# Editing a nanobody against a DUF7674 family protein

A glutamate stood on one of the target's helices, within reach of several residues from the nanobody's third binding loop, CDR3. Around it lay other acidic side chains, some basic ones and a hydrophobic patch. The target was a DUF7674 family protein from Chitinophagaceae, possibly a single domain of it, and the binder was a 125-residue nanobody (VHH). Every structure and every verdict on binding below came from computation, not measurement.

Target sequence: MLNQYEVPALIADEFPEIREPLAKLSNNGNITKVVEVFARYTEENVHDHNLHIVEKCMKLADRIYVKGNEIVKNAIENVFIFSFSTMRHLCNRVEWRIIQARIPVTLYSTYIKQVNHSED

Starting nanobody: QVQLVESGGGSVQAGGSLRLSCAASGTISRIDGMGWFRQAPGKEREGVAALSIFLGETYYADSVKGRFTVSLDNAKNTVYLQMNSLKPEDTALYYCAAARFFLKLPLSPERYEYWGQGTQVTVSA

Residues are numbered sequentially along each chain, without an antibody numbering scheme. The glutamate was the target's E44. Each variant carried one edit to the binder and was compared with the parent sequence, meaning the best design up to that point.

## F101->W

The binder's F101, in CDR3, lay against target residues E43, E44, H47 and L90. When tryptophan was tried here, modelled binding dropped sharply.

W101 kept E44 and H47 but lost E43 and L90, while the backbone of the binder's F102 gained a hydrogen bond to E44. The larger indole probably could not settle where the phenyl ring had sat. F101 stayed.

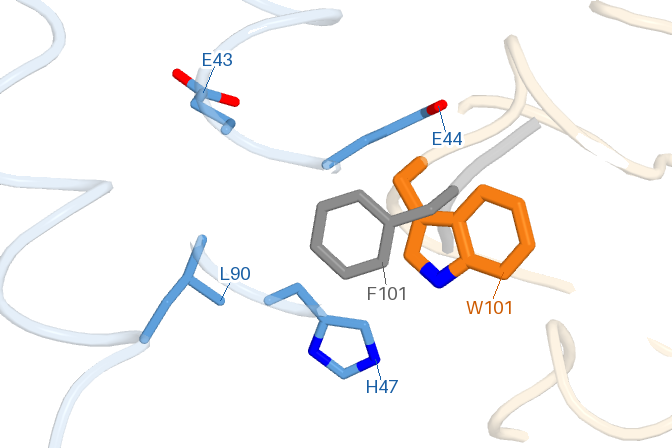
F101->W beside target residues E43, E44, H47 and L90, with the old side chain gray, the new one orange and the target's residues blue. Dashes in these pictures mark polar contacts in a single prediction; the text follows the consensus of the predictions, so the two can differ.

## L55->Y

In CDR2, the binder's L55 rested on the target's P21. The tyrosine variant was predicted to engage the target less strongly than the parent sequence did.

Y55 touched both P21 and the target's V37, but there were costs elsewhere. The binder's D32 and K104 lost their salt bridges to R40 and D48 respectively, its L103 left R40, and its E57 came close to the like-charged E20. The bulkier ring may have shifted the whole nanobody, and the edit was dropped.

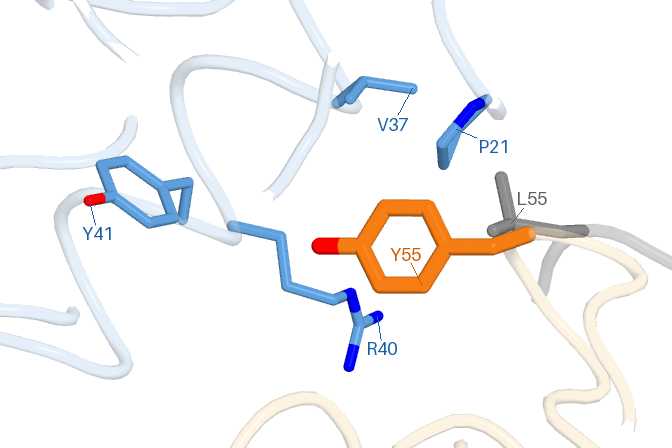
L55->Y with target residues P21, V37, R40 and Y41.

## E57->Y

The binder's E57, also in CDR2, lay along the target's K24 and formed a salt bridge with it. With tyrosine in its place, the computed call was that binding went up.

Y57 still lay against K24, and it also contacted and hydrogen-bonded to the target's E20. The binder's L55 gained contact with V37 and its K104 with N45, although its F54 lost a backbone hydrogen bond to K33. Tyrosine plausibly suited this mixed surface because its ring could cover the lysine's hydrocarbon stem while its hydroxyl served the glutamate. This variant became the parent sequence.

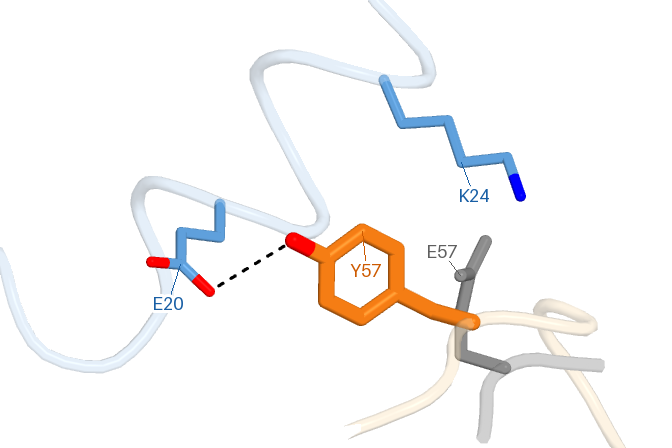
E57->Y with target residues E20 and K24.

## L103->V

In the new parent sequence, CDR3 residue L103 touched the target's I18 and R40, and its backbone hydrogen-bonded to E44. The valine variant's affinity was estimated to be far lower.

V103 touched I18, R40 and Y41, and the binder's Y57 gained a hydrogen bond to the backbone of the target's K24, but the bond from position 103 to E44 disappeared. Valine is shorter than leucine and branches next to the main chain, so it may have met this patch only by displacing the loop. Leucine was retained.

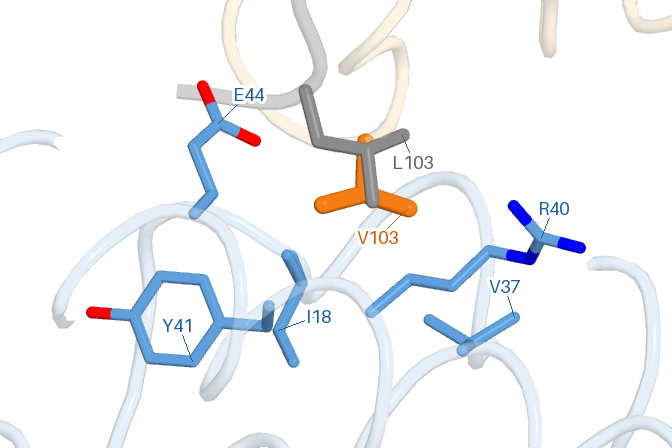
L103->V with target residues I18, V37, R40, Y41 and E44.

## R111->L

The binder's R111, late in CDR3, leaned on the target's E44 and formed salt bridges with E44 and D48. On changing it to leucine, predicted binding deteriorated.

L111 made no lasting contact with the target. The binder's L103 picked up V37, but L55 lost V37 and K104 lost its close fit against N45. The simplest reading was that a short, neutral side chain could neither reach nor complement the acidic pair. R111 was kept.

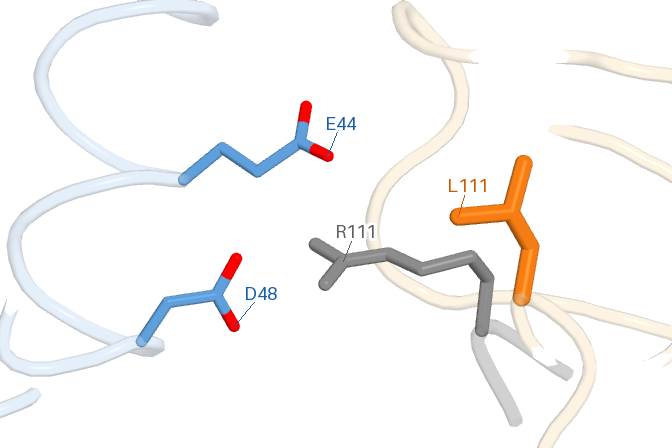
R111->L with target residues E44 and D48.

## F54->E

CDR2 residue F54 spread its ring across the target's K33, E36 and R40. Glutamate was tried, and binding rose in the model.

The contacts did not explain this result: E54 gave up the ring's packing and sat near the target's E36, a like charge. An acid might have benefited from the positive charge of nearby K33 and R40, but no salt bridge appeared in this structure. The edit joined Y57 in the parent sequence.

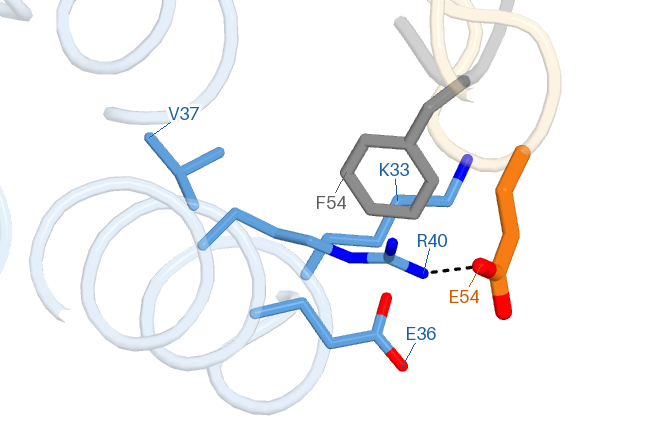
F54->E with target residues K33, E36, V37 and R40.

## R100->I

The binder's R100, in CDR3, only grazed the target's T86 and L90. The isoleucine variant was expected to engage the target much less strongly than the parent sequence.

Yet the backbone of I100 hydrogen-bonded to the target's R40, and the binder's L103 gained contacts with I18, V37 and Y41. These gains left the decline unexplained. Arginine may have supported the loop's shape or offered a useful charge near an acidic surface, and it stayed.

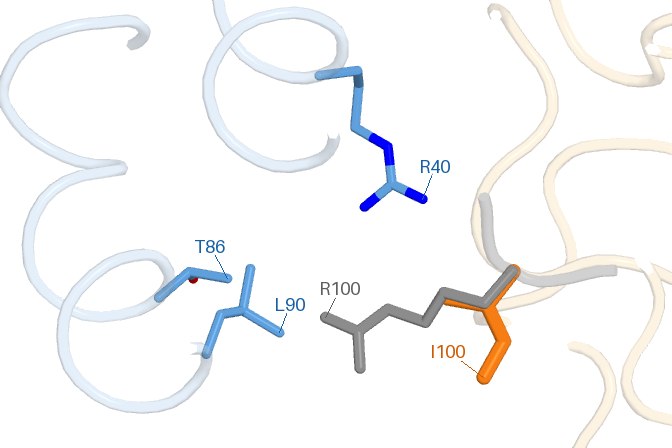
R100->I with target residues R40, T86 and L90.

## Y57->L

In the model of the current parent sequence, the binder's Y57 rested only on the target's P21. For leucine at this position, the prediction was that binding went down.

L57 touched P21, K24 and L25, while the binder's L55 gained K33 and its L103 gained V37. Wider contact therefore did not mean a better design. Leucine lacked the flat ring and the hydroxyl that had earlier met E20, which may have mattered even though that bond was absent from this parent's model. Tyrosine remained.

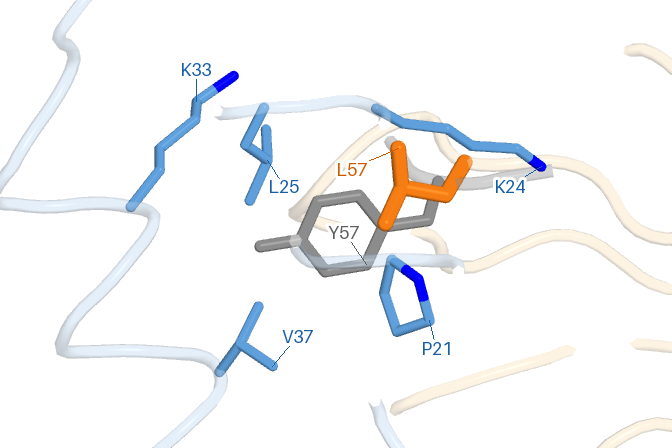
Y57->L with target residues P21, K24, L25, K33 and V37.

## T58->E

The binder's T58, in CDR2, had no persistent partner on the target. The glutamate variant's estimated affinity was close to that of the parent sequence.

E58 found no partner either, so the side chain probably lay outside the interface, where an added charge counted for little. The edit was not carried forward.

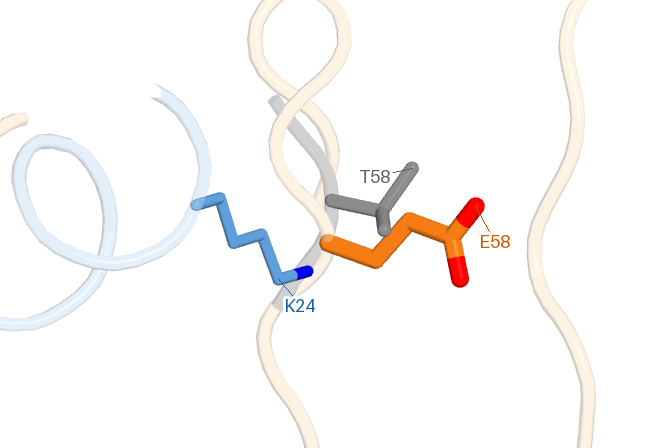
T58->E with target residue K24.

## Y59->T

The next CDR2 residue, Y59, brushed the target's E20 and P21. With threonine there, computed binding improved over the parent sequence.

T59 only skimmed E20, but the binder's L103 now lay against the target's I18, P21 and Y41. The benefit seemed indirect: removing a bulky ring at the rim may have let CDR3 settle more closely. That remained uncertain, since L103 had also gained contacts in variants that fared worse. The parent sequence now carried E54, Y57 and T59.

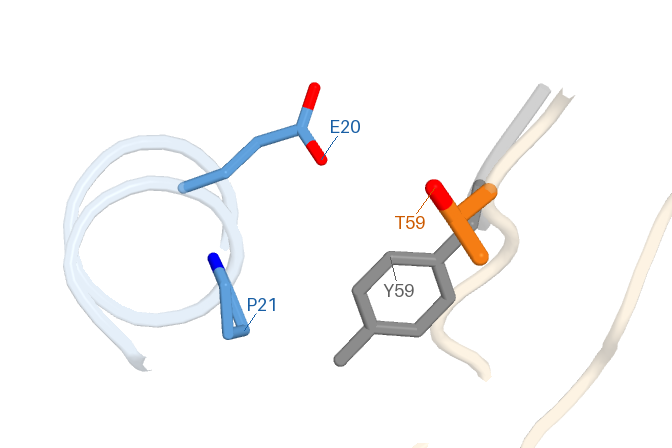
Y59->T with target residues E20 and P21.

## Y57->R

In this parent sequence, the binder's Y57 hydrogen-bonded to the target's E20 and covered E20, P21, K24 and L25. When arginine was tried, modelled binding fell steeply.

R57 formed a salt bridge with E20 and kept P21, but placed its positive charge near K24 and gave up the remaining packing. The binder's L103 also lost P21, and its K104 loosened from N45. With opposite charges side by side on the target, either glutamate or arginine risked repelling one while attracting the other. A neutral ring with a polar tip apparently served both, and Y57 stayed.

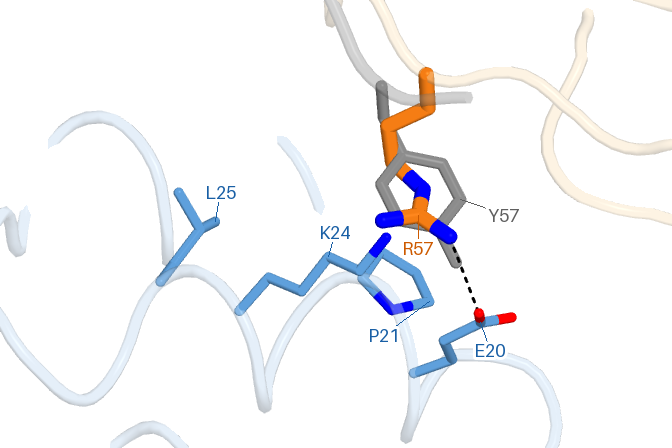
Y57->R with target residues E20, P21, K24 and L25.

## K104->N

CDR3 residue K104 ran along the target's Y41, E44 and N45. Its backbone hydrogen-bonded to E44, and it also made a hydrogen bond to N45 and a salt bridge with D48. The asparagine variant was predicted to engage the target far more weakly.

N104 kept only its contact and backbone bond with E44. Elsewhere, the binder's Y57 lost L25 and its L103 lost P21. Lysine's length and terminal charge were probably both useful, and asparagine supplied neither. The edit was discarded.

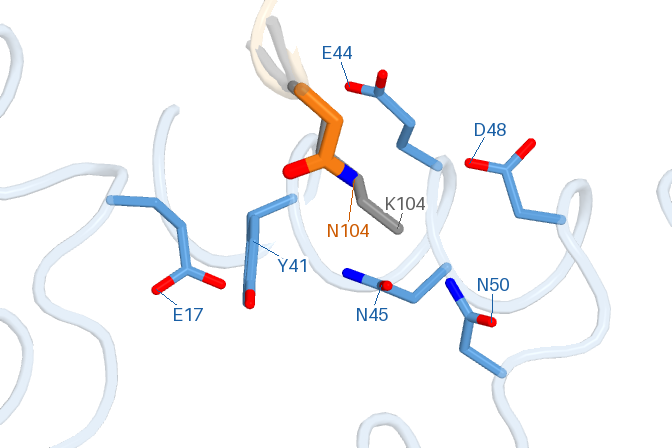
K104->N with target residues E17, Y41, E44, N45, D48 and N50.

## D32->Y

The binder's D32, in CDR1, had begun in a salt bridge with the target's R40 but by now made only glancing contact. For tyrosine, the computed call was that binding went down by a wide margin.

Y32 lay against R40, while the binder's Y57 lost L25. These modest changes did not account for so large an effect. Losing a negative charge near the arginine, or crowding the neighboring loops, could have contributed. D32 was retained.

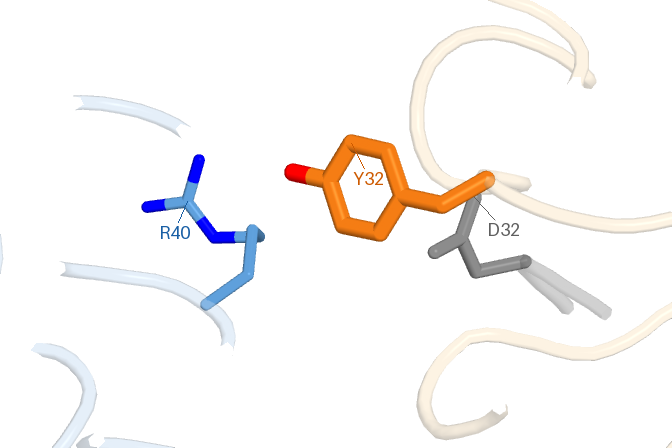
D32->Y with target residue R40.

## L103->F

The binder's L103 now nestled among the target's I18, P21, V37, R40 and Y41, with its backbone bonded to E44. The phenylalanine variant's affinity was estimated to be much lower than that of the parent sequence.

F103 kept all those partners and the hydrogen bond. The binder's E54 even gained a salt bridge with K33, although its Y57 lost L25. The contacts thus offered little explanation. Taken with valine, the result suggested a pocket selective for leucine's size and shape, and the edit was dropped.

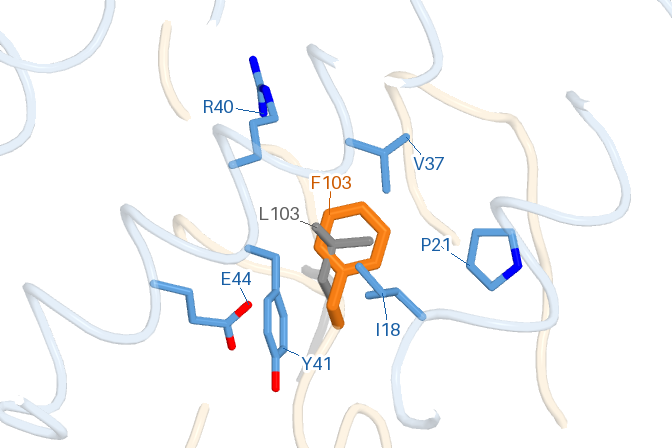
L103->F with target residues I18, P21, V37, R40, Y41 and E44.

## F101->L

The binder's F101 still sat against the target's E43, E44, H47 and L90. With leucine substituted, predicted binding deteriorated greatly.

Like tryptophan, L101 held E44 and H47 but lost E43 and L90. New hydrogen bonds, from the binder's R100 to H47 and from its F102 backbone to E44, did not compensate. A larger and a smaller side chain had lost the same partners, which suggested that a phenyl ring fitted this spot particularly well. F101 stayed.

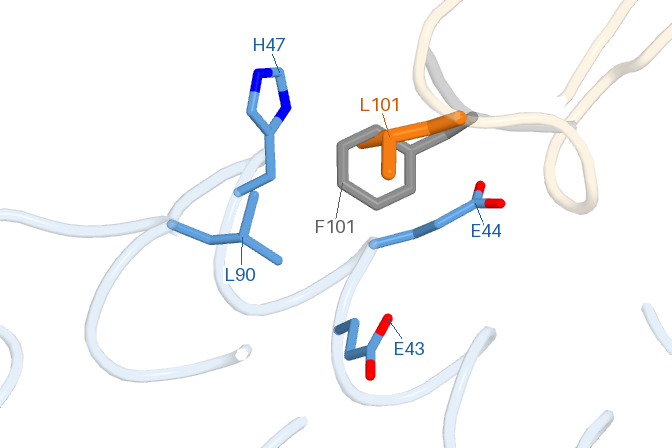
F101->L with target residues E43, E44, H47 and L90.

## L103->D

The binder's L103 filled the pocket formed by the target's I18, P21, V37, R40 and Y41, and its backbone bonded to E44. Aspartate was tried, and binding dropped sharply in the model.

The variant could not be placed reliably on the target, so no new contacts could be read. Burying a carboxylate among largely hydrophobic side chains was probably too costly, even with R40 nearby. Leucine was kept.

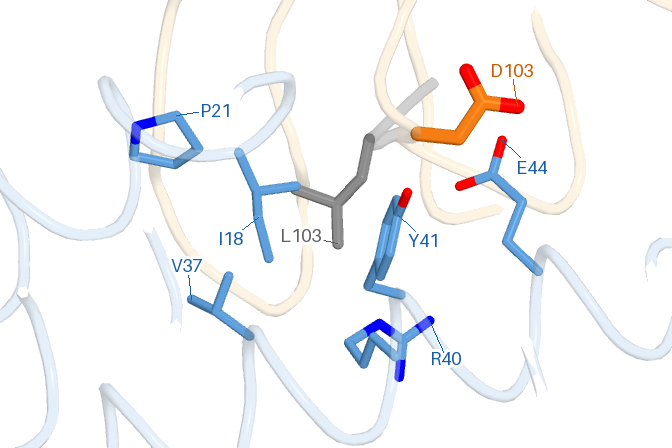
L103->D, with the variant laid onto the earlier design's pose, beside target residues I18, P21, V37, R40, Y41 and E44.

## The resulting design and its target

The best design carried F54->E, E57->Y and Y59->T, all in CDR2. It was predicted to bind far better than the starting nanobody, and its interface was modelled with confidence.

Final nanobody: QVQLVESGGGSVQAGGSLRLSCAASGTISRIDGMGWFRQAPGKEREGVAALSIELGYTTYADSVKGRFTVSLDNAKNTVYLQMNSLKPEDTALYYCAAARFFLKLPLSPERYEYWGQGTQVTVSA

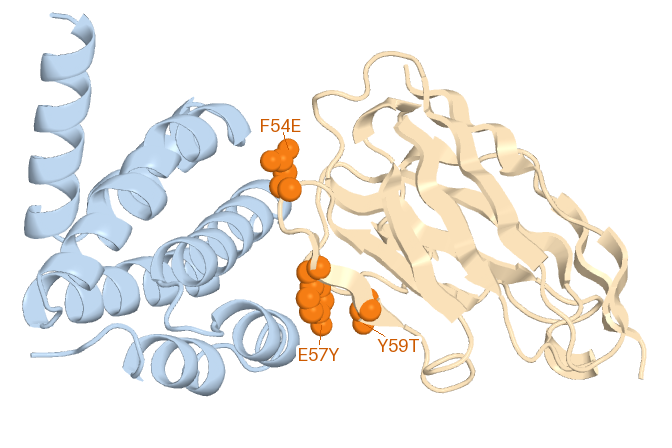
The whole final complex, with the target pale blue, the binder pale orange and the side chains that differ from the start as orange spheres.

The predictions favored a CDR3 anchored around the target's E44. They preferred phenylalanine at binder position 101, spanning E43 to L90, and leucine at 103, in the pocket of I18, P21, V37, R40 and Y41. Long, positive side chains suited 104 and 111, where K104 reached N45 and D48, and R111 paired with E44 and D48. The backbones of 103 and 104 added hydrogen bonds to E44.

In CDR2, the predictions favored tyrosine at 57, across the target's E20, P21, K24 and L25, and leucine at 55, which finished against E36, V37 and R40. They also preferred glutamate at 54, finally resting on R40, and the smaller threonine at 59, though for less certain reasons.

They argued against resizing 101 or 103, burying a charge at 103, neutralizing 104 or 111, putting a bulky ring at 55, or placing a charge or a plain aliphatic side chain at 57. Light contact was no guarantee that a position was free to change: glutamate made little predicted difference at 58, but the replacements tried for the binder's D32 and R100 were both strongly disfavored.